Scientist: How does a nanobody grip a surface that mixes exposed hydrophobic side chains with an acidic loop and several arginines? That is the problem at this site on a glycosyl hydrolase family 30 beta sandwich domain-containing protein from Bosea.

Target: MLTGKGYLNLRDGHKTEVSYQFAADYDGHRAGYLHFDTAAFDDISFCRRLIVDCDDGSSVVVAVLNRGDKHLAVTGRVLALPVITD

Starting nanobody: EVQLVESGGGVVQPGGSLRLSCAASGFDLKIEMMYWYRQAAGIERELIASITFAGRIYYVKSVKGRFTISRDNSENTMYLQMNSLRAEDTGLYYCAKPNYVYDEDNDDVVRELLYWGQGTLVTVSS

Modelled complex:
Amino acid sequence: MLTGKGYLNLRDGHKTEVSYQFAADYDGHRAGYLHFDTAAFDDISFCRRLIVDCDDGSSVVVAVLNRGDKHLAVTGRVLALPVITD
Amino acid sequence: EVQLVESGGGVVQPGGSLRLSCAASGFDLKIEMMYWYRQAAGIERELIASITFAGRIYYVKSVKGRFTISRDNSENTMYLQMNSLRAEDTGLYYCAKPNYVYDEDNDDVVRELLYWGQGTLVTVSS
């Protein structure tokens, strides 16, 4: 189980701090929970894929499966290192 | 508006040192994943170092042990200390941060873009 602090990137450009809790993920796939006060955000904020920047240096593209008041249940995949697109 | 301004480049002899700076504005450096890239003539930009908001650091093999990335969150500035410079380190050095691009048609991240500074030129000549 992977746990730590992260930043959830919202589609409006803001970031919000989350605590992540992911099940084991040896193949680059992640599933688990992002803990934060979700009630501060409108429903549309979570309708589409988002990115979590994790304190271990990884970034995870997530889809929200379920939302509660204090968490999102998510699944996703680890992004590769940034690619230059110049 | 996000802006990154690199500075500290110059001309130096092999074995010399330079310290590059990346002044950030329009965002908070302390919550970002930050990168240093370089570009030699005729070659695409290459990642050389990164630092996370939690202080985790990565270096490519060619610079590990010679370059040191750091940040000063109170000055909103990232640094690259370059020691034991070699001719192959000559190039334009950029700092960067992520700019994620979403594909609305497929509800996915189609490509990841980076915000770039203007670059600072490092020339290592004997």

Colleague: The structures are computed, so every effect on binding is a prediction rather than a measurement.

Scientist: Take the nanobody mutant F53->S/L114->F. In CDR2, F53 lies against target G6, Y7 and D53 through D55, while L114 in CDR3 touches target P82. What happens?

Colleague: Predicted affinity falls sharply. The mutant cannot be placed reliably on the target, so its contacts are unknown. Losing the broad aromatic face at 53 is a plausible cause, though either replacement could contribute.

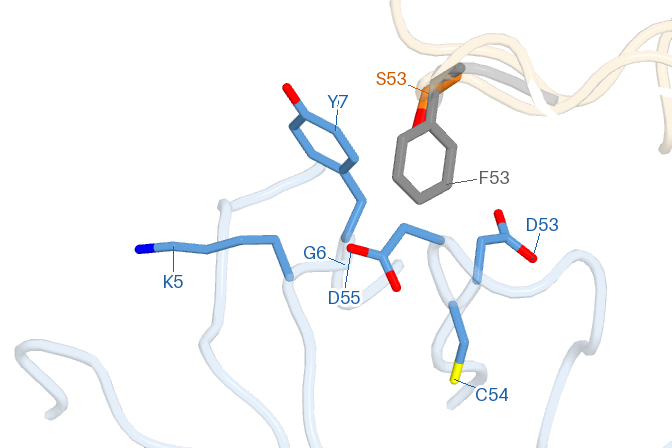
F53->S near target G6, Y7 and D53 through D55, with the old side chain gray, the new one orange and target residues blue. Dashes in these pictures mark polar contacts in a single prediction; the description keeps to bonds found in a majority of the models.

Scientist: What about Y35->V alone? That CDR1 tyrosine rests on target P82.

Colleague: Predicted affinity falls. Valine makes no lasting target contact, and the nanobody shifts position. It is probably too short to replace a ring lying against proline.

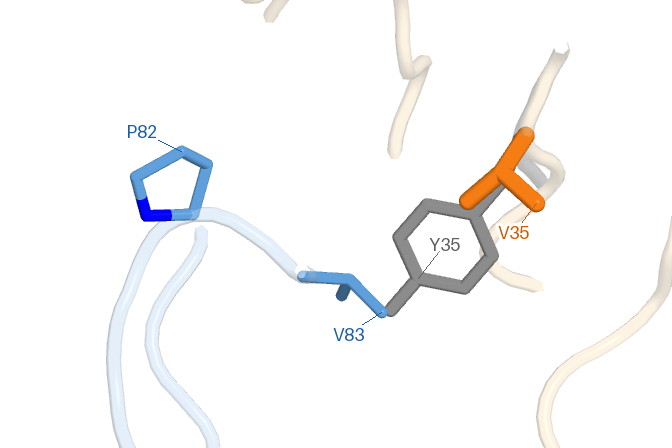
Y35->V beside target P82 and V83.

Scientist: And M33->Q/Y58->R? M33 in CDR1 touches target D53 and G57, whereas Y58 in CDR2 has no stable partner.

Colleague: Predicted affinity rises, making this the current lead. Q33 hydrogen-bonds to the backbone of target C54, and R58 to that of target D56 while also touching I84. Hydrogen-bond donors seem to suit this acidic stretch, but neither replacement can be credited separately.

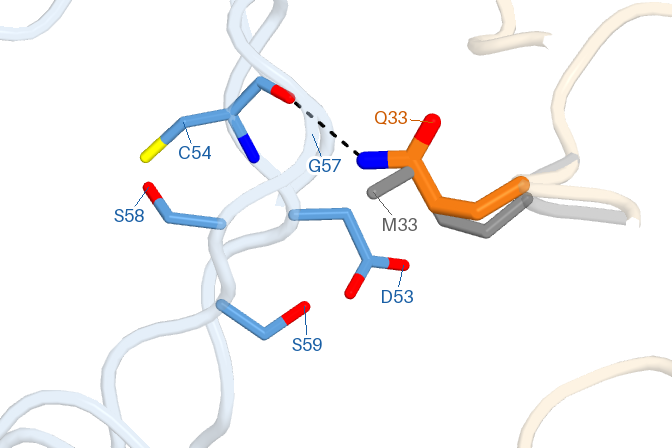
M33->Q with target D53, C54 and G57.

Scientist: On that lead, consider E32->D/P98->M. E32 in CDR1 forms a salt bridge with target K15, and P98 in CDR3 contacts target L81.

Colleague: There is a fall in predicted affinity. D32 keeps the bridge and M98 touches target L81 and P82, but binder E112 loses contact with target L79 and L81. Methionine may disturb the shape of CDR3, although the shorter acid could also matter.

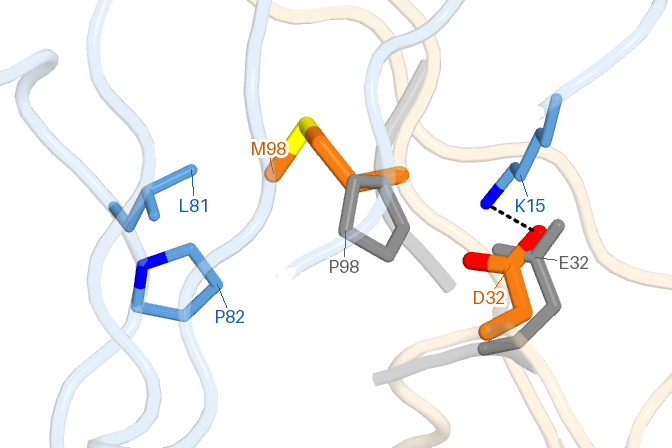
E32->D/P98->M with target K15, L81 and P82.

Scientist: What does P98->L do by itself, at that same contact with target L81?

Colleague: Predicted affinity falls. Leucine still reaches L81, but binder E112 loses its hydrogen bond to the backbone of target A80. Proline's rigidity may help position the rest of the loop.

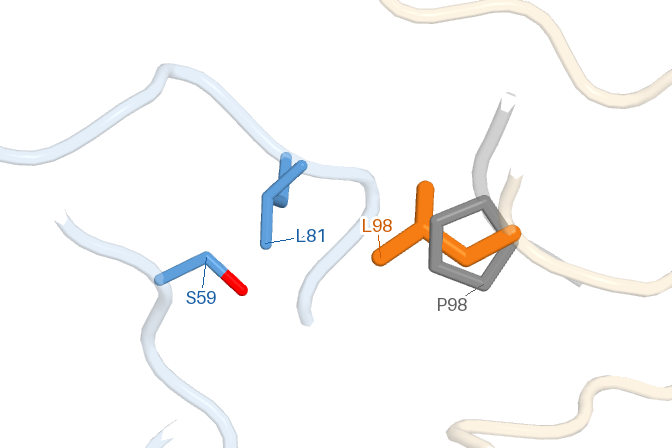
P98->L near target S59 and L81.

Scientist: How about Y35->A/V109->I? Y35 meets target P82, and V109 in CDR3 sits against target I51, V61 and L79.

Colleague: This mutant falls below the current lead in predicted affinity. I109 touches target L50, I51 and V61, and its backbone hydrogen-bonds to target R77, but A35 has no steady partner. The missing tyrosine is the likelier cause, given Y35->V.

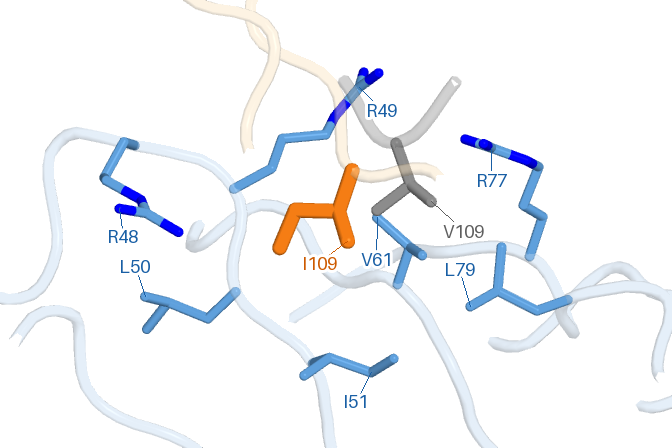
V109->I among target L50, I51, V61, R77 and L79.

Scientist: In CDR2, F53 covers target K5 through Y7 and D53 through D55, and R56 leans on target D56. What comes of F53->Y/R56->Y?

Colleague: A large fall in predicted affinity. Y53 hydrogen-bonds to the target backbone at K5, G6 and D55, while Y56 loses steady contact. Burying a hydroxyl may cost more than those bonds repay, or tyrosine may fit poorly at 56.

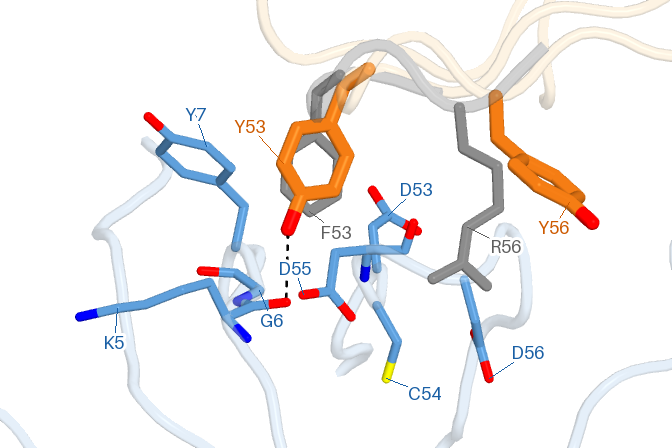
F53->Y/R56->Y with target K5 through Y7 and D53 through D56.

Scientist: Suppose the pair is T52->R/R56->Y. T52 in CDR2 hydrogen-bonds to the backbone of target D55, next to where R56 meets target D56.

Colleague: Predicted affinity falls steeply. R52 bonds to the backbone of target G57 instead, and Y56 touches D56. Arginine may be too bulky at 52, but R56->Y is shared with the previous mutant and is also a suspect.

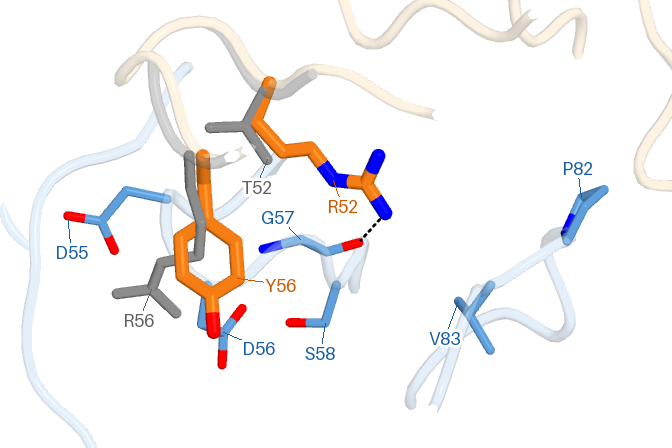
T52->R/R56->Y beside target D55, D56 and G57.

Scientist: What of R58->Y/D107->G? R58 contacts target D56 and I84. D107 in CDR3 forms salt bridges with target R11 and R48, plus hydrogen bonds with R49.

Colleague: Here predicted affinity falls. Y58 has no lasting contact, and G107 keeps only a hydrogen bond from its backbone to target R49. Both replacements remove a charge that complements the nearby surface, so both may contribute.

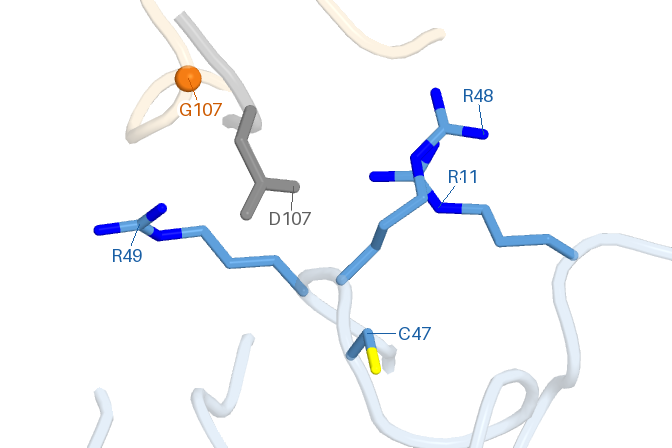
D107->G near target R11, R48 and R49.

Scientist: E112 in CDR3 lies along target L79, A80 and L81, hydrogen-bonding to the A80 backbone. How does E112->V fare?

Colleague: Its predicted affinity rises, and it becomes the current lead. Valine gives up the hydrogen bond but still touches both leucines. A compact hydrophobic side chain probably suits them better than a carboxylate, which is costly to strip of water.

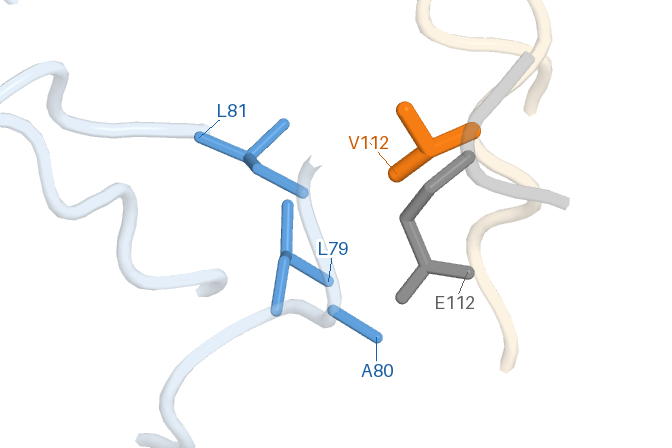
E112->V against target L79, A80 and L81.

Scientist: From there, what about I31->L/P98->Y? I31 in CDR1 touches target Y7 and K15, with its backbone hydrogen-bonded to K15, and P98 meets target L81.

Colleague: Predicted affinity falls. L31 preserves those contacts, whereas Y98 moves onto target P82, which binder Y35 no longer touches. The new ring may crowd Y35, though the effect of L31 is not isolated.

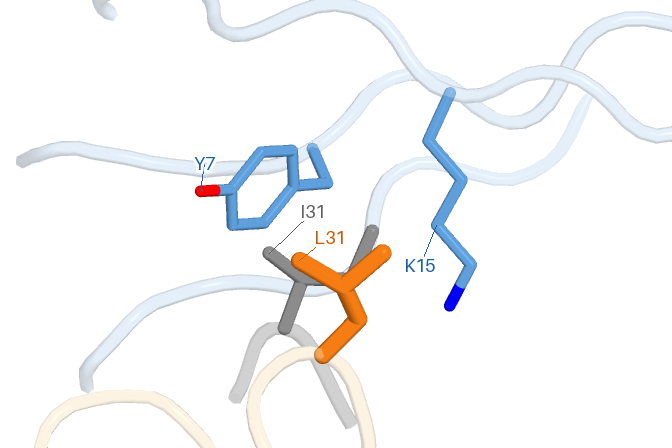
I31->L with target Y7 and K15.

Scientist: And Y59->F, where the CDR2 tyrosine only grazes target I84?

Colleague: Predicted affinity is essentially unchanged, so the current lead stays. Phenylalanine makes the same marginal contact, suggesting that the hydroxyl adds little.

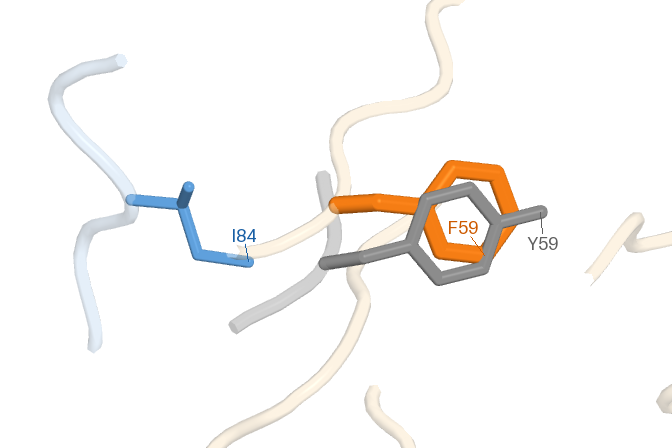
Y59->F near target I84.

Scientist: Consider Y35->V/Y102->M. Y35 rests on target P82, and Y102 in CDR3 spans target R11, R49 and I51.

Colleague: The fall in predicted affinity is large. V35 touches target V83 instead, and M102 keeps the arginines but loses I51. Y35->V alone costs less on the starting design, so losing the second ring probably adds to the damage.

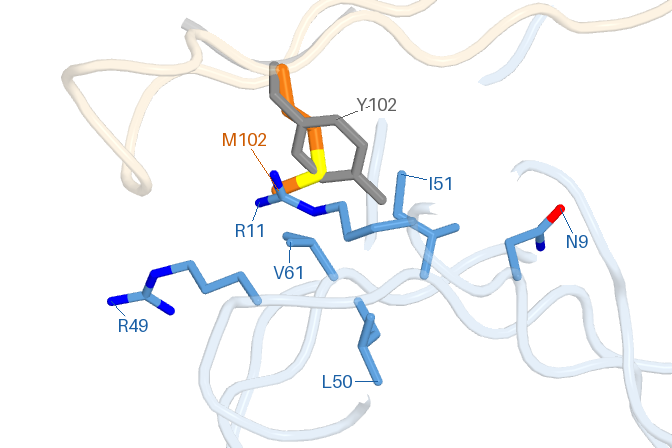
Y102->M among target R11, R49 and I51.

Scientist: What follows from Y35->A/P98->L, where the old residues touch target P82 and L81 respectively?

Colleague: Predicted affinity falls. L98 reaches both target residues, but A35 has no stable contact and binder L47 loses P82. Leucine's added reach apparently cannot make up for removing the tyrosine and proline.

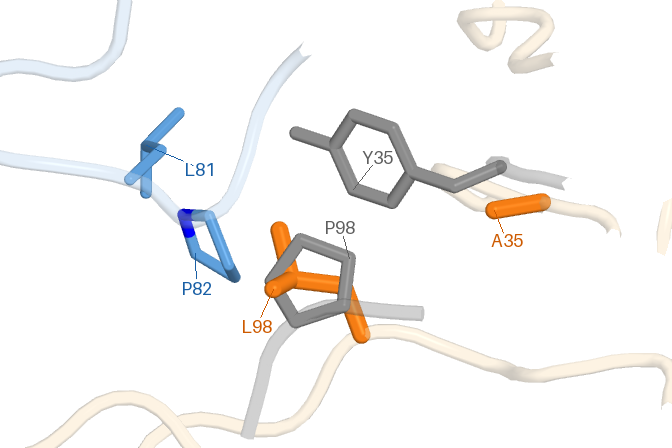
Y35->A/P98->L beside target L81 and P82.

Scientist: And Y35->R/F53->N? Those rings contact target P82 and the patch around target G6, Y7 and C54, respectively.

Colleague: Predicted affinity falls a long way. R35 touches target L81 and hydrogen-bonds to the backbones of G57 and P82, while N53 retains only target Y7. New polar bonds seem a poor exchange for two fitted aromatic surfaces.

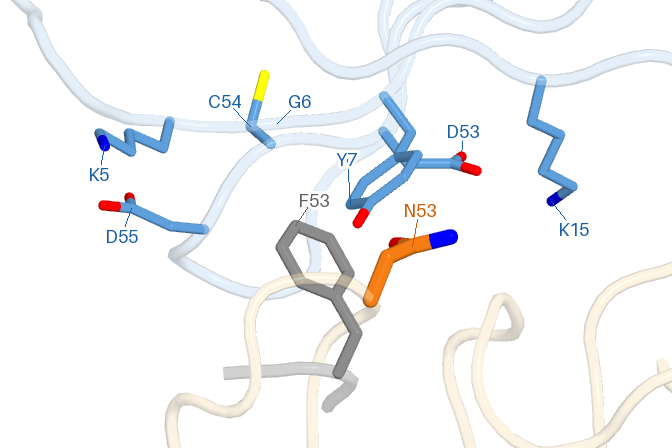
F53->N near target G6, Y7 and D53 through D55.

Scientist: V112 touches target L79 and L81. What does V112->L do?

Colleague: It makes predicted affinity fall. Leucine keeps only L81, and binder P98 loses its own contact there. Shape appears to matter as well as hydrophobicity, with the shorter, beta-branched valine fitting better.

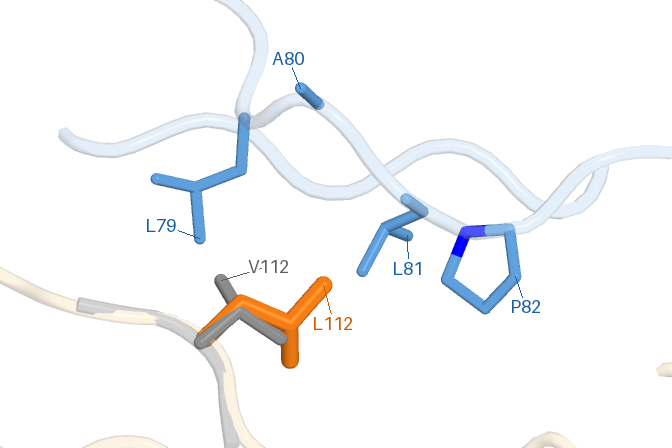
V112->L with target L79 through P82.

Scientist: In the current lead, D107 forms a salt bridge with target R48. How about D107->E?

Colleague: Predicted affinity holds about level, and aspartate stays. Glutamate makes the same bridge, so charge probably matters more than length here.

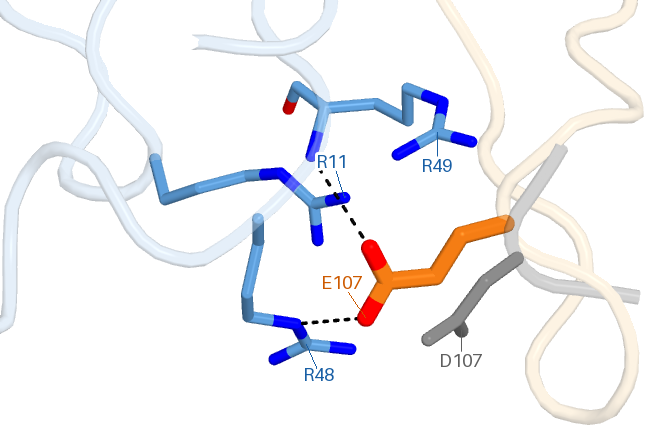
D107->E beside target R11, R48 and R49.

Scientist: What happens with R56->I/V109->D? R56 now hydrogen-bonds to the backbone of target D56, and V109 has no persistent contact in this lead.

Colleague: Predicted affinity rises, and both replacements are kept. I56 rests against target D56, D109 forms a salt bridge with target R77, and binder D108 switches from target R49 to R11 and R48. Another acid plausibly suits this basic patch, though isoleucine may share the credit.

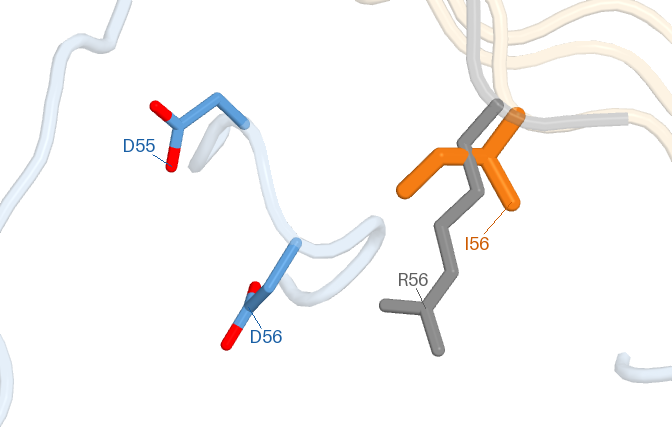
R56->I next to target D55 and D56.

Scientist: Which design is best overall?

Colleague: That mutant, which carries M33->Q/R56->I/Y58->R/V109->D/E112->V. Its predicted affinity is far above that of the start, and its interface is modelled with confidence.

Its sequence is: EVQLVESGGGVVQPGGSLRLSCAASGFDLKIEQMYWYRQAAGIERELIASITFAGIIRYVKSVKGRFTISRDNSENTMYLQMNSLRAEDTGLYYCAKPNYVYDEDNDDDVRVLLYWGQGTLVTVSS

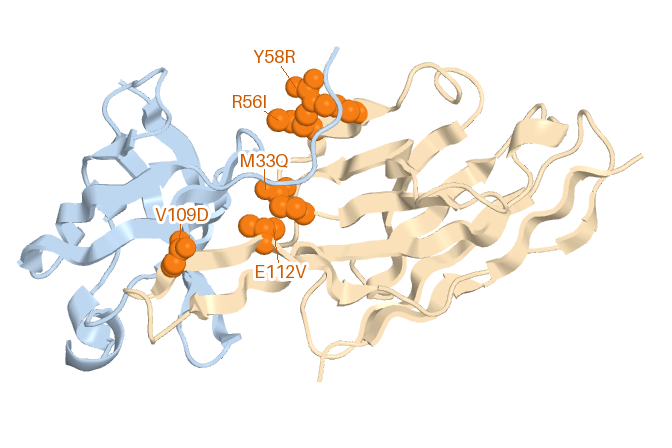
The whole final complex, with the target pale blue, the binder pale orange and side chains that differ from the start as orange spheres.

Scientist: So what does this target want from a binder?

Colleague: The predictions favor aromatic rings at three binder positions: Y35 on target P82, F53 across the target's G6, Y7 and C54 patch, and probably Y102 against target R11 and I51. Binder Y100 also touches target I51 and L79, though no mutant tests it. Near target L81, they prefer a rigid proline at binder 98 and a compact valine at 112.

They also favor acids at binder 104 and 107 through 109, facing the target's arginines. Around the target's acidic loop, binder Q33, R58 and I56 do well, although each is supported only by paired replacements. The changes to avoid are shrinking the aromatic anchors, trading them for polar groups, enlarging 98 or 112, and probably putting tyrosine at 56, even when the mutant gains hydrogen bonds.